The target is an outer membrane protein OmpA-like transmembrane domain-containing protein from Aquabacterium sp.

Target sequence: MPLRLTEGRRDMKQILMASLLALTAASASAQVEKVYAGGSLGWAKIPTTCAAGETCKDNSVGYKVYVGYDDTAKIAGELGYINFGKSKVDAGTDHAELKAHAVTLALAFKQQLDTGLKGVLRLGAANVSAKETSNFGFADKGSGWNIYGGVGAEYDIMPGLKAAASLDVTKGGTDGGDSGTLYLLSAGVQYHF

Starting minibinder sequence: GILKLYLDKKGILTIYIIKPDYPSPFRVGRKNVKSKEEAYELYEKAYKKHGKDYDVYLIIEDN

Structure prediction before any mutation:
Amino acid sequence: MPLRLTEGRRDMKQILMASLLALTAASASAQVEKVYAGGSLGWAKIPTTCAAGETCKDNSVGYKVYVGYDDTAKIAGELGYINFGKSKVDAGTDHAELKAHAVTLALAFKQQLDTGLKGVLRLGAANVSAKETSNFGFADKGSGWNIYGGVGAEYDIMPGLKAAASLDVTKGGTDGGDSGTLYLLSAGVQYHF
Amino acid sequence: GILKLYLDKKGILTIYIIKPDYPSPFRVGRKNVKSKEEAYELYEKAYKKHGKDYDVYLIIEDN
């Protein structure tokens, strides 16, 4: 039930609002130890093909940051941001580039593989944004929802801190171009509150 | 050089640079336009901005 604080209301509504605030505060406080945050750096790829006389570079440094909530020992919800870096095409003095990033919402399915080691499967959706620009100032961009998946591993380093590695995959493109597959292979750390 | 704007049947405008030392046209832009009128507007902008240095023209693919 959405509760709205309205001035001059009766005491019963104040009691209800206070109870709702206490429930949400207690829930957030009781659940903070299930929260984790992570960050990783790696190699991103936006597959691109070149015509004759062109030079392509379709990989670059990318990164991921994310927060998650361990609902159970095996299942977490995650909200993330992936920067897939850029892809470049050059010809003589002219150039074009394509950049992409995504906001991800996923379930993380975790399976213990050995003491301190978990495998992770991520499945969900991503809002992928892409922008193509050139030295002539023409730009094309697009965004949209696409399927997102990932596989990875987590390894316990010390209480509250894990090493993490993942391969993250989704699709995206600009409004005028074809949709392409986006990849990030990364490693980093994950902190559990 | 030549700055060519090519509108295909699907409404996708592709913008190319053509120079003697390029073995093929180099794409510098691509845009899904809503109408032929938008393509003409982009041509006018390109001509105003680049017309001193480039021969600018628009080709519209026939349906």

All structures and binding effects described here are predicted by computer, not measured in a laboratory.

What does Val28Phe do to the starting design? Val28, on the binder's third strand, makes a backbone hydrogen bond to target Ser134 and rests against Ser134, Phe136 and Phe138.

Prediction: Binding is expected to weaken, so the starting design remains the incumbent, the best design so far. The model cannot place this candidate reliably, perhaps because the ring needs more room than the site offers.

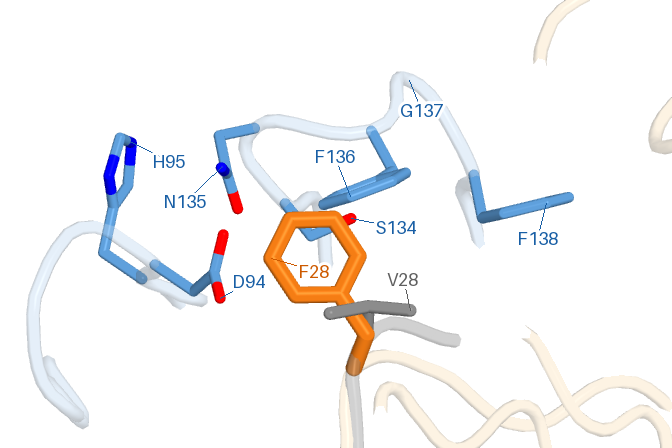
Val28Phe, overlaid on the earlier pose near target Ser134, Phe136 and Phe138, with the old side chain gray, the new one orange and target residues blue. Only one of the repeated predictions is pictured each time, with dashes for its possible hydrogen bonds; the discussion ignores those that don't recur across predictions.

How does Ile15Val fare? Ile15, on the binder's second strand, lies against target Phe138.

Prediction: Computed affinity is essentially unchanged, and the incumbent stays. Valine still reaches Phe138, although binder Val28 loses touch with that ring. Either branched hydrophobic side chain seems adequate here.

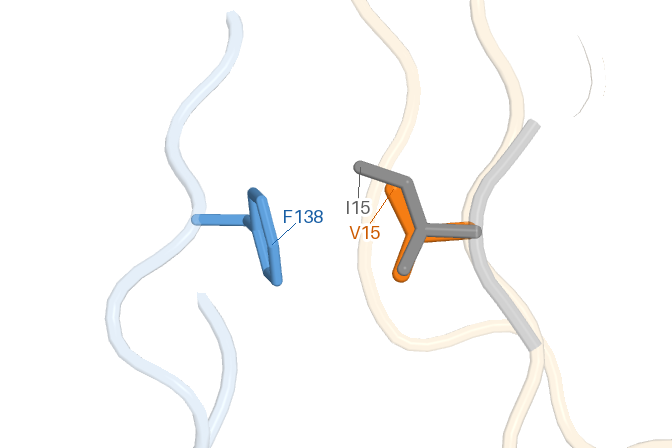
Ile15Val beside target Phe138.

What happens with Tyr54Thr? Tyr54 sits in a binder loop and leans on target Phe136.

Prediction: By the model, this candidate is less likely to bind, and it is dropped. No dependable bound arrangement emerges. Threonine may be too short to replace the tyrosine ring against Phe136.

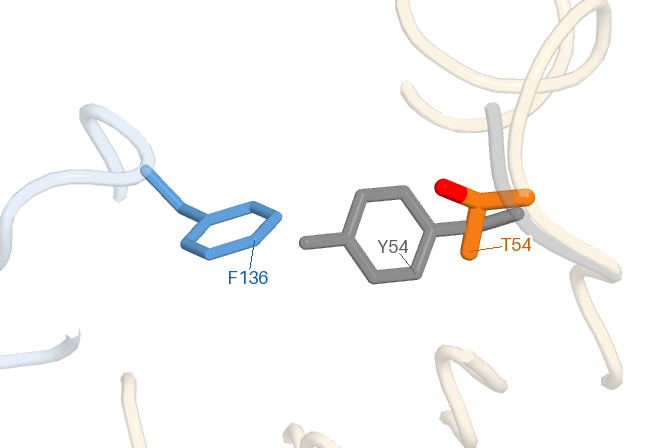
Tyr54Thr, overlaid on the earlier pose beside target Phe136.

And Phe26Arg? From the binder's third strand, Phe26 touches target Glu54, Val89, Asp90, Ala91, Asp94 and His95.

Prediction: Modelled affinity is lower, so Phe26 stays. The candidate's placement is uncertain. Although the patch contains acidic residues, it probably suits a flat ring better than a flexible, positively charged chain.

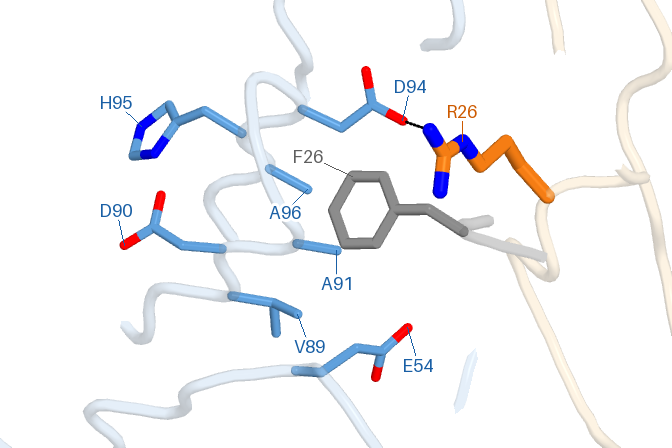
Phe26Arg among target Glu54, Val89, Asp90, Ala91, Asp94 and His95.

What is the effect of Lys49Phe? Lys49, on the binder's helix, only grazes target Phe136.

Prediction: The change is predicted to diminish binding and is set aside. The model settles on no trustworthy complex, leaving no contacts to explain the loss.

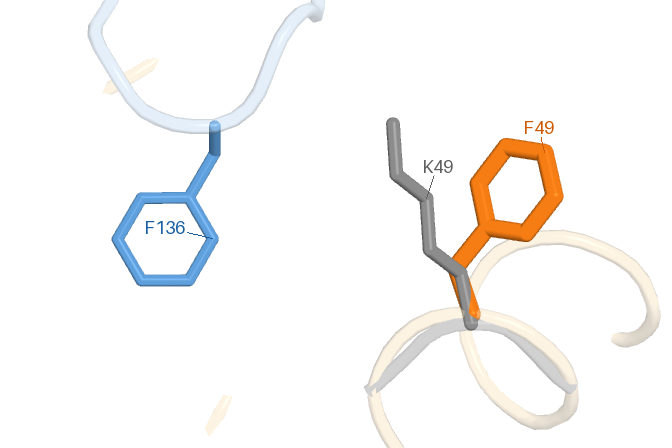
Lys49Phe, overlaid on the earlier pose near target Phe136.

How does Ile12Arg compare? Ile12, on the binder's second strand, makes only faint contact with Gly176 in a target loop.

Prediction: Computed affinity is higher, and this candidate becomes the incumbent. Arg12 forms a salt bridge with target Asp178 and a hydrogen bond to the Gly176 backbone, while binder Arg30 loses its own bond to that backbone. Binder Lys19 also gains a hydrogen bond to target Thr93. The new charge pair is the likeliest benefit.

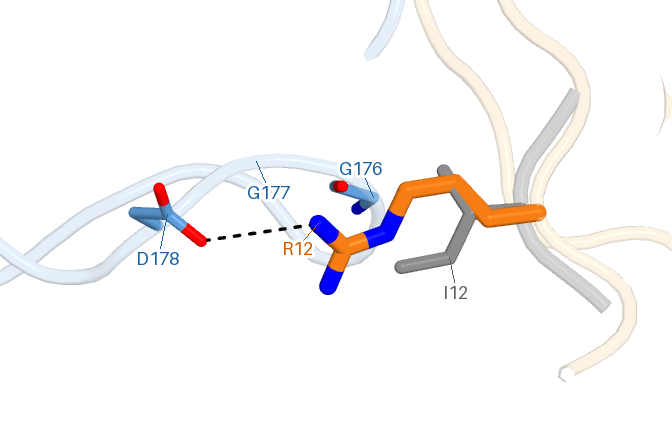
Ile12Arg beside target Gly176, Gly177 and Asp178.

With Arg12 in place, what does Ile17Val do? Ile17, also on the binder's second strand, contacts target Phe136.

Prediction: Modelled binding is stronger, and Val17 is carried forward. Valine keeps the Phe136 contact, binder Leu3 now meets both target Phe136 and Phe138, and binder Ala46 reaches Phe138. Removing a methyl group may let these rings settle more snugly into the binder.

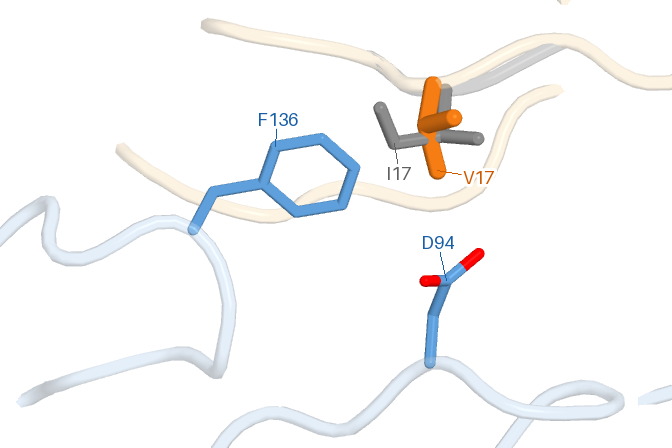
Ile17Val near target Asp94 and Phe136.

What about His50Arg? His50, on the binder's helix, rests against target Phe136 and hydrogen-bonds to its backbone.

Prediction: Expected affinity is lower, and the incumbent holds. Arginine touches Phe136 but lacks the hydrogen bond. Binder Leu3 and Ala46 lose target Phe138, and binder Tyr22 stops packing against target Asp94. A long, charged side chain probably unsettles the greasy surroundings of the two rings.

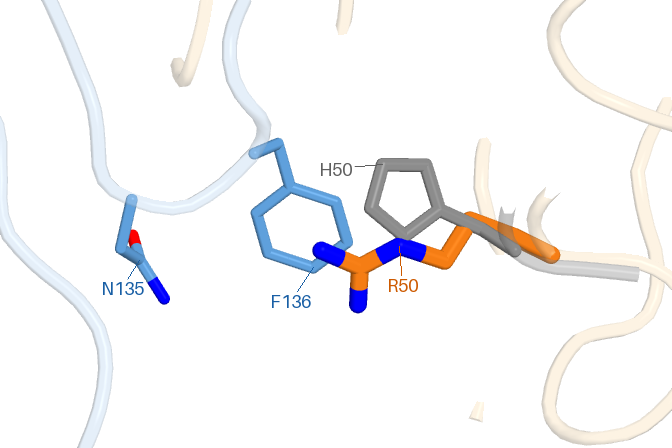
His50Arg beside target Asn135 and Phe136.

Where does Arg12Asn lead? Binder Arg12 pairs with target Asp178 and hydrogen-bonds to the backbone of Gly176.

Prediction: Computed binding is weaker, so arginine stays. Asparagine merely brushes Gly176, and the salt bridge disappears. Binder Arg30 regains its bond to Gly176, while binder Asn32 loses one to target Asp175. A short, neutral side chain apparently cannot replace the charge pair.

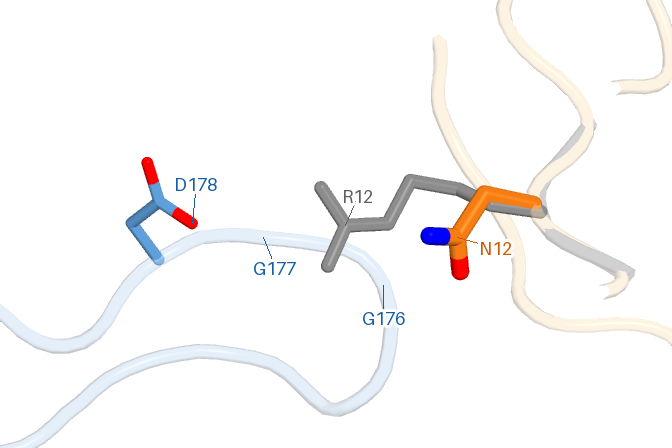
Arg12Asn near target Gly176, Gly177 and Asp178.

What comes of Lys19Thr? Lys19, in a binder loop, forms a salt bridge with target Asp94 and a hydrogen bond to Thr93.

Prediction: Modelled affinity is much lower, and Lys19 is kept. Threonine makes no lasting contact with the target. Nearby, binder Tyr22 loses its hydrogen bond to the backbone of target Ala91 and its packing against Asp94, though binder Val28 picks up contact with target Ser134. Lysine's length and charge probably help anchor this whole binder loop.

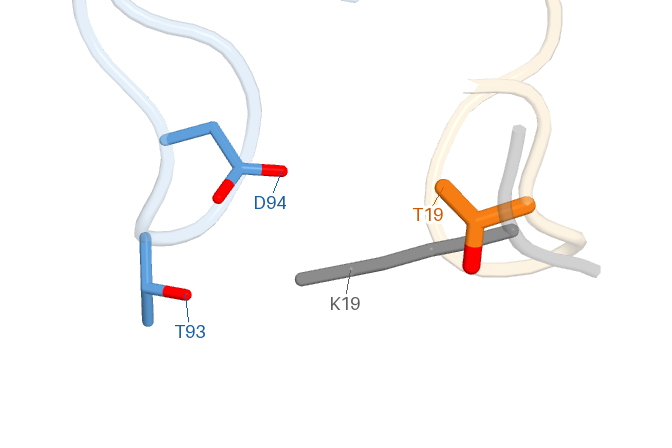
Lys19Thr near target Thr93 and Asp94.

How does Arg12Gln fare? It replaces the arginine on the binder's second strand that links to target Gly176 and Asp178.

Prediction: This candidate is far less likely to bind, by the model, and is discarded. It has no reliable bound structure. Like asparagine, glutamine lacks a positive charge, which fits a role for the salt bridge but does not explain why this loss is the larger one.

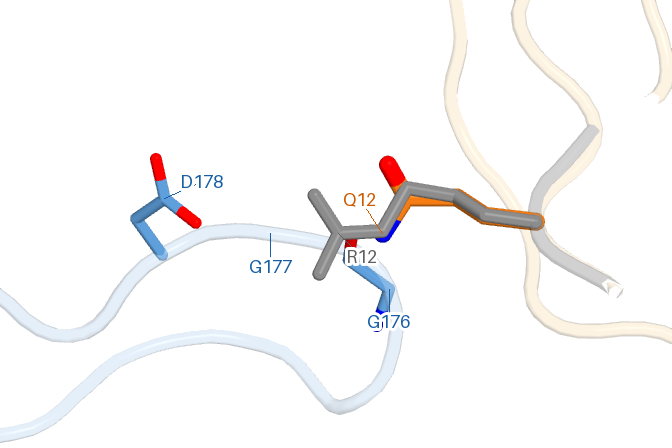
Arg12Gln, overlaid on the earlier pose near target Gly176, Gly177 and Asp178.

And Asn32Lys? Asn32, on the binder's third strand, hydrogen-bonds to the backbone of target Asp175.

Prediction: The change is predicted to boost binding, making this candidate the incumbent. Lys32 only skims target Asp175 and Gly176, and binder Arg12 loses its hydrogen bond to Gly176, so the contacts do not account for the gain. An extra positive charge may simply suit a target loop that carries both Asp175 and Asp178.

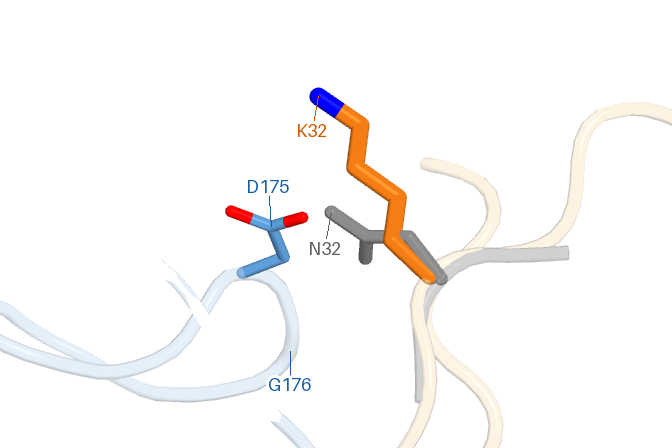
Asn32Lys beside target Asp175 and Gly176.

What does Val17Tyr do? Val17, on the binder's second strand, sits against target Phe136.

Prediction: Computed binding is far weaker, and valine stays. The model finds no convincing way to seat this candidate on the target. With valine ahead of isoleucine and tyrosine well behind valine, the position appears to prefer a small hydrophobic side chain that leaves room for the target's ring.

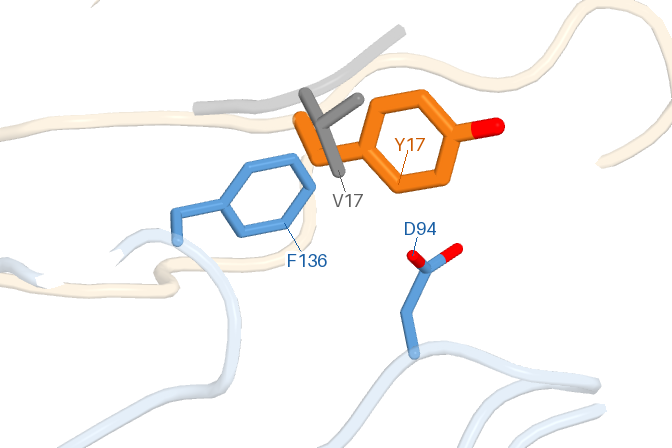
Val17Tyr near target Asp94 and Phe136.

What happens with Leu3Val? Leu3, on the binder's first strand, touches both target Phe136 and Phe138.

Prediction: Expected affinity falls sharply, so the incumbent keeps Leu3. Valine holds on to Phe136 but no longer meets Phe138. Leucine's extra reach probably helps fill the space around the rings, though one lost contact may not be the whole explanation.

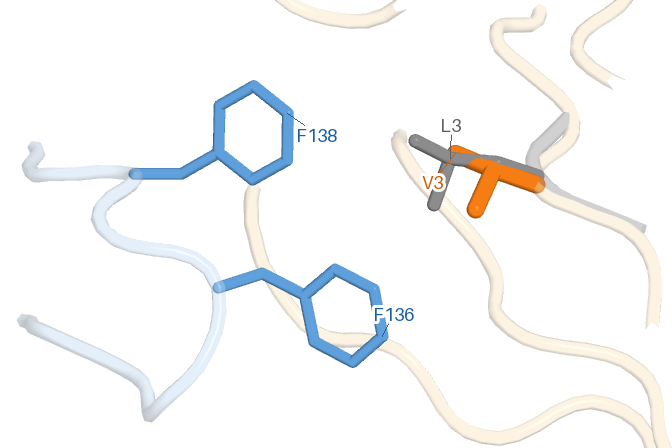
Leu3Val beside target Phe136 and Phe138.

How does His50Phe compare? In the incumbent's helix, His50 lies against target Phe136 and makes a hydrogen bond to its backbone.

Prediction: Modelled binding is stronger, and this candidate takes over as the incumbent. Phe50 gives up the hydrogen bond but contacts both target Phe136 and Phe138, while binder Ala46 loses its contact with Phe138. A nonpolar ring seems to suit this aromatic pair better than polar histidine or charged arginine.

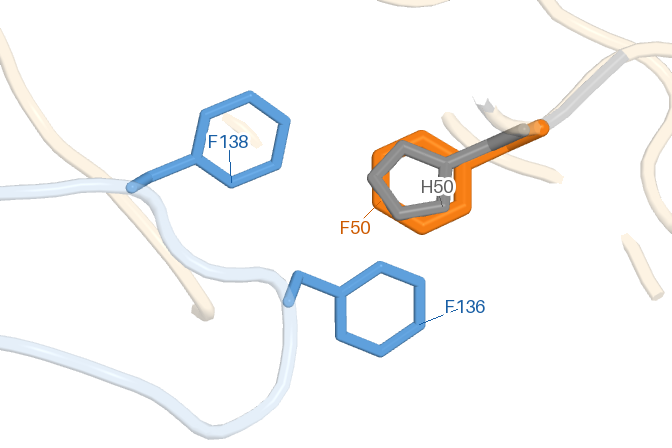
His50Phe beside target Phe136 and Phe138.

The best design overall is Ile12Arg + Ile17Val + Asn32Lys + His50Phe. Its predicted binding is far stronger than that of the starting design, and the model is confident in its interface.

Final minibinder sequence: GILKLYLDKKGRLTIYVIKPDYPSPFRVGRKKVKSKEEAYELYEKAYKKFGKDYDVYLIIEDN

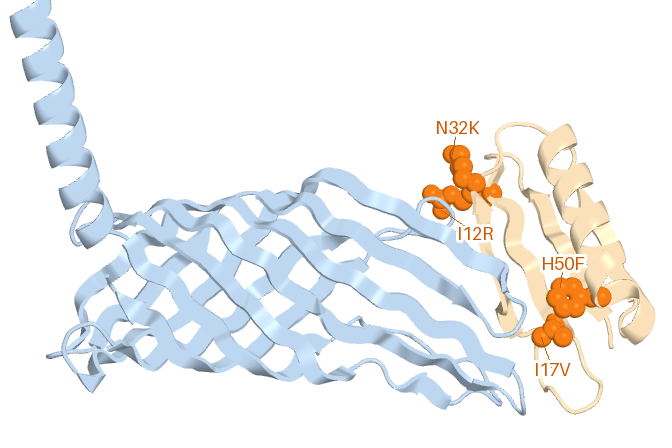
The whole final complex, with the target pale blue, the binder pale orange and the side chains from Ile12Arg + Ile17Val + Asn32Lys + His50Phe as orange spheres.

Against this target, the predictions favor a closely fitted hydrophobic cradle for Phe136 and Phe138. On the binder, that means leucine at position 3, isoleucine or valine at 15, valine at 17 and 28, phenylalanine at 50 and tyrosine at 54. Size appears to matter in both directions: large rings at 17 or 28 lower predicted affinity, and so do valine at 3 and threonine at 54. Arginine at 50 and phenylalanine at 49 are also best avoided.

Around target Ala91 and Asp94, the predictions favor keeping the ring of binder Phe26 and the long, positive side chain of Lys19, with Tyr22 adding hydrogen bonds alongside. Arginine at 26 and threonine at 19 are disfavored. Facing the acidic target loop from Asp175 to Asp178, the model prefers positive charge on the binder: lysine at 32, and at 12 an arginine that can pair with Asp178, which none of the neutral side chains tried there could match.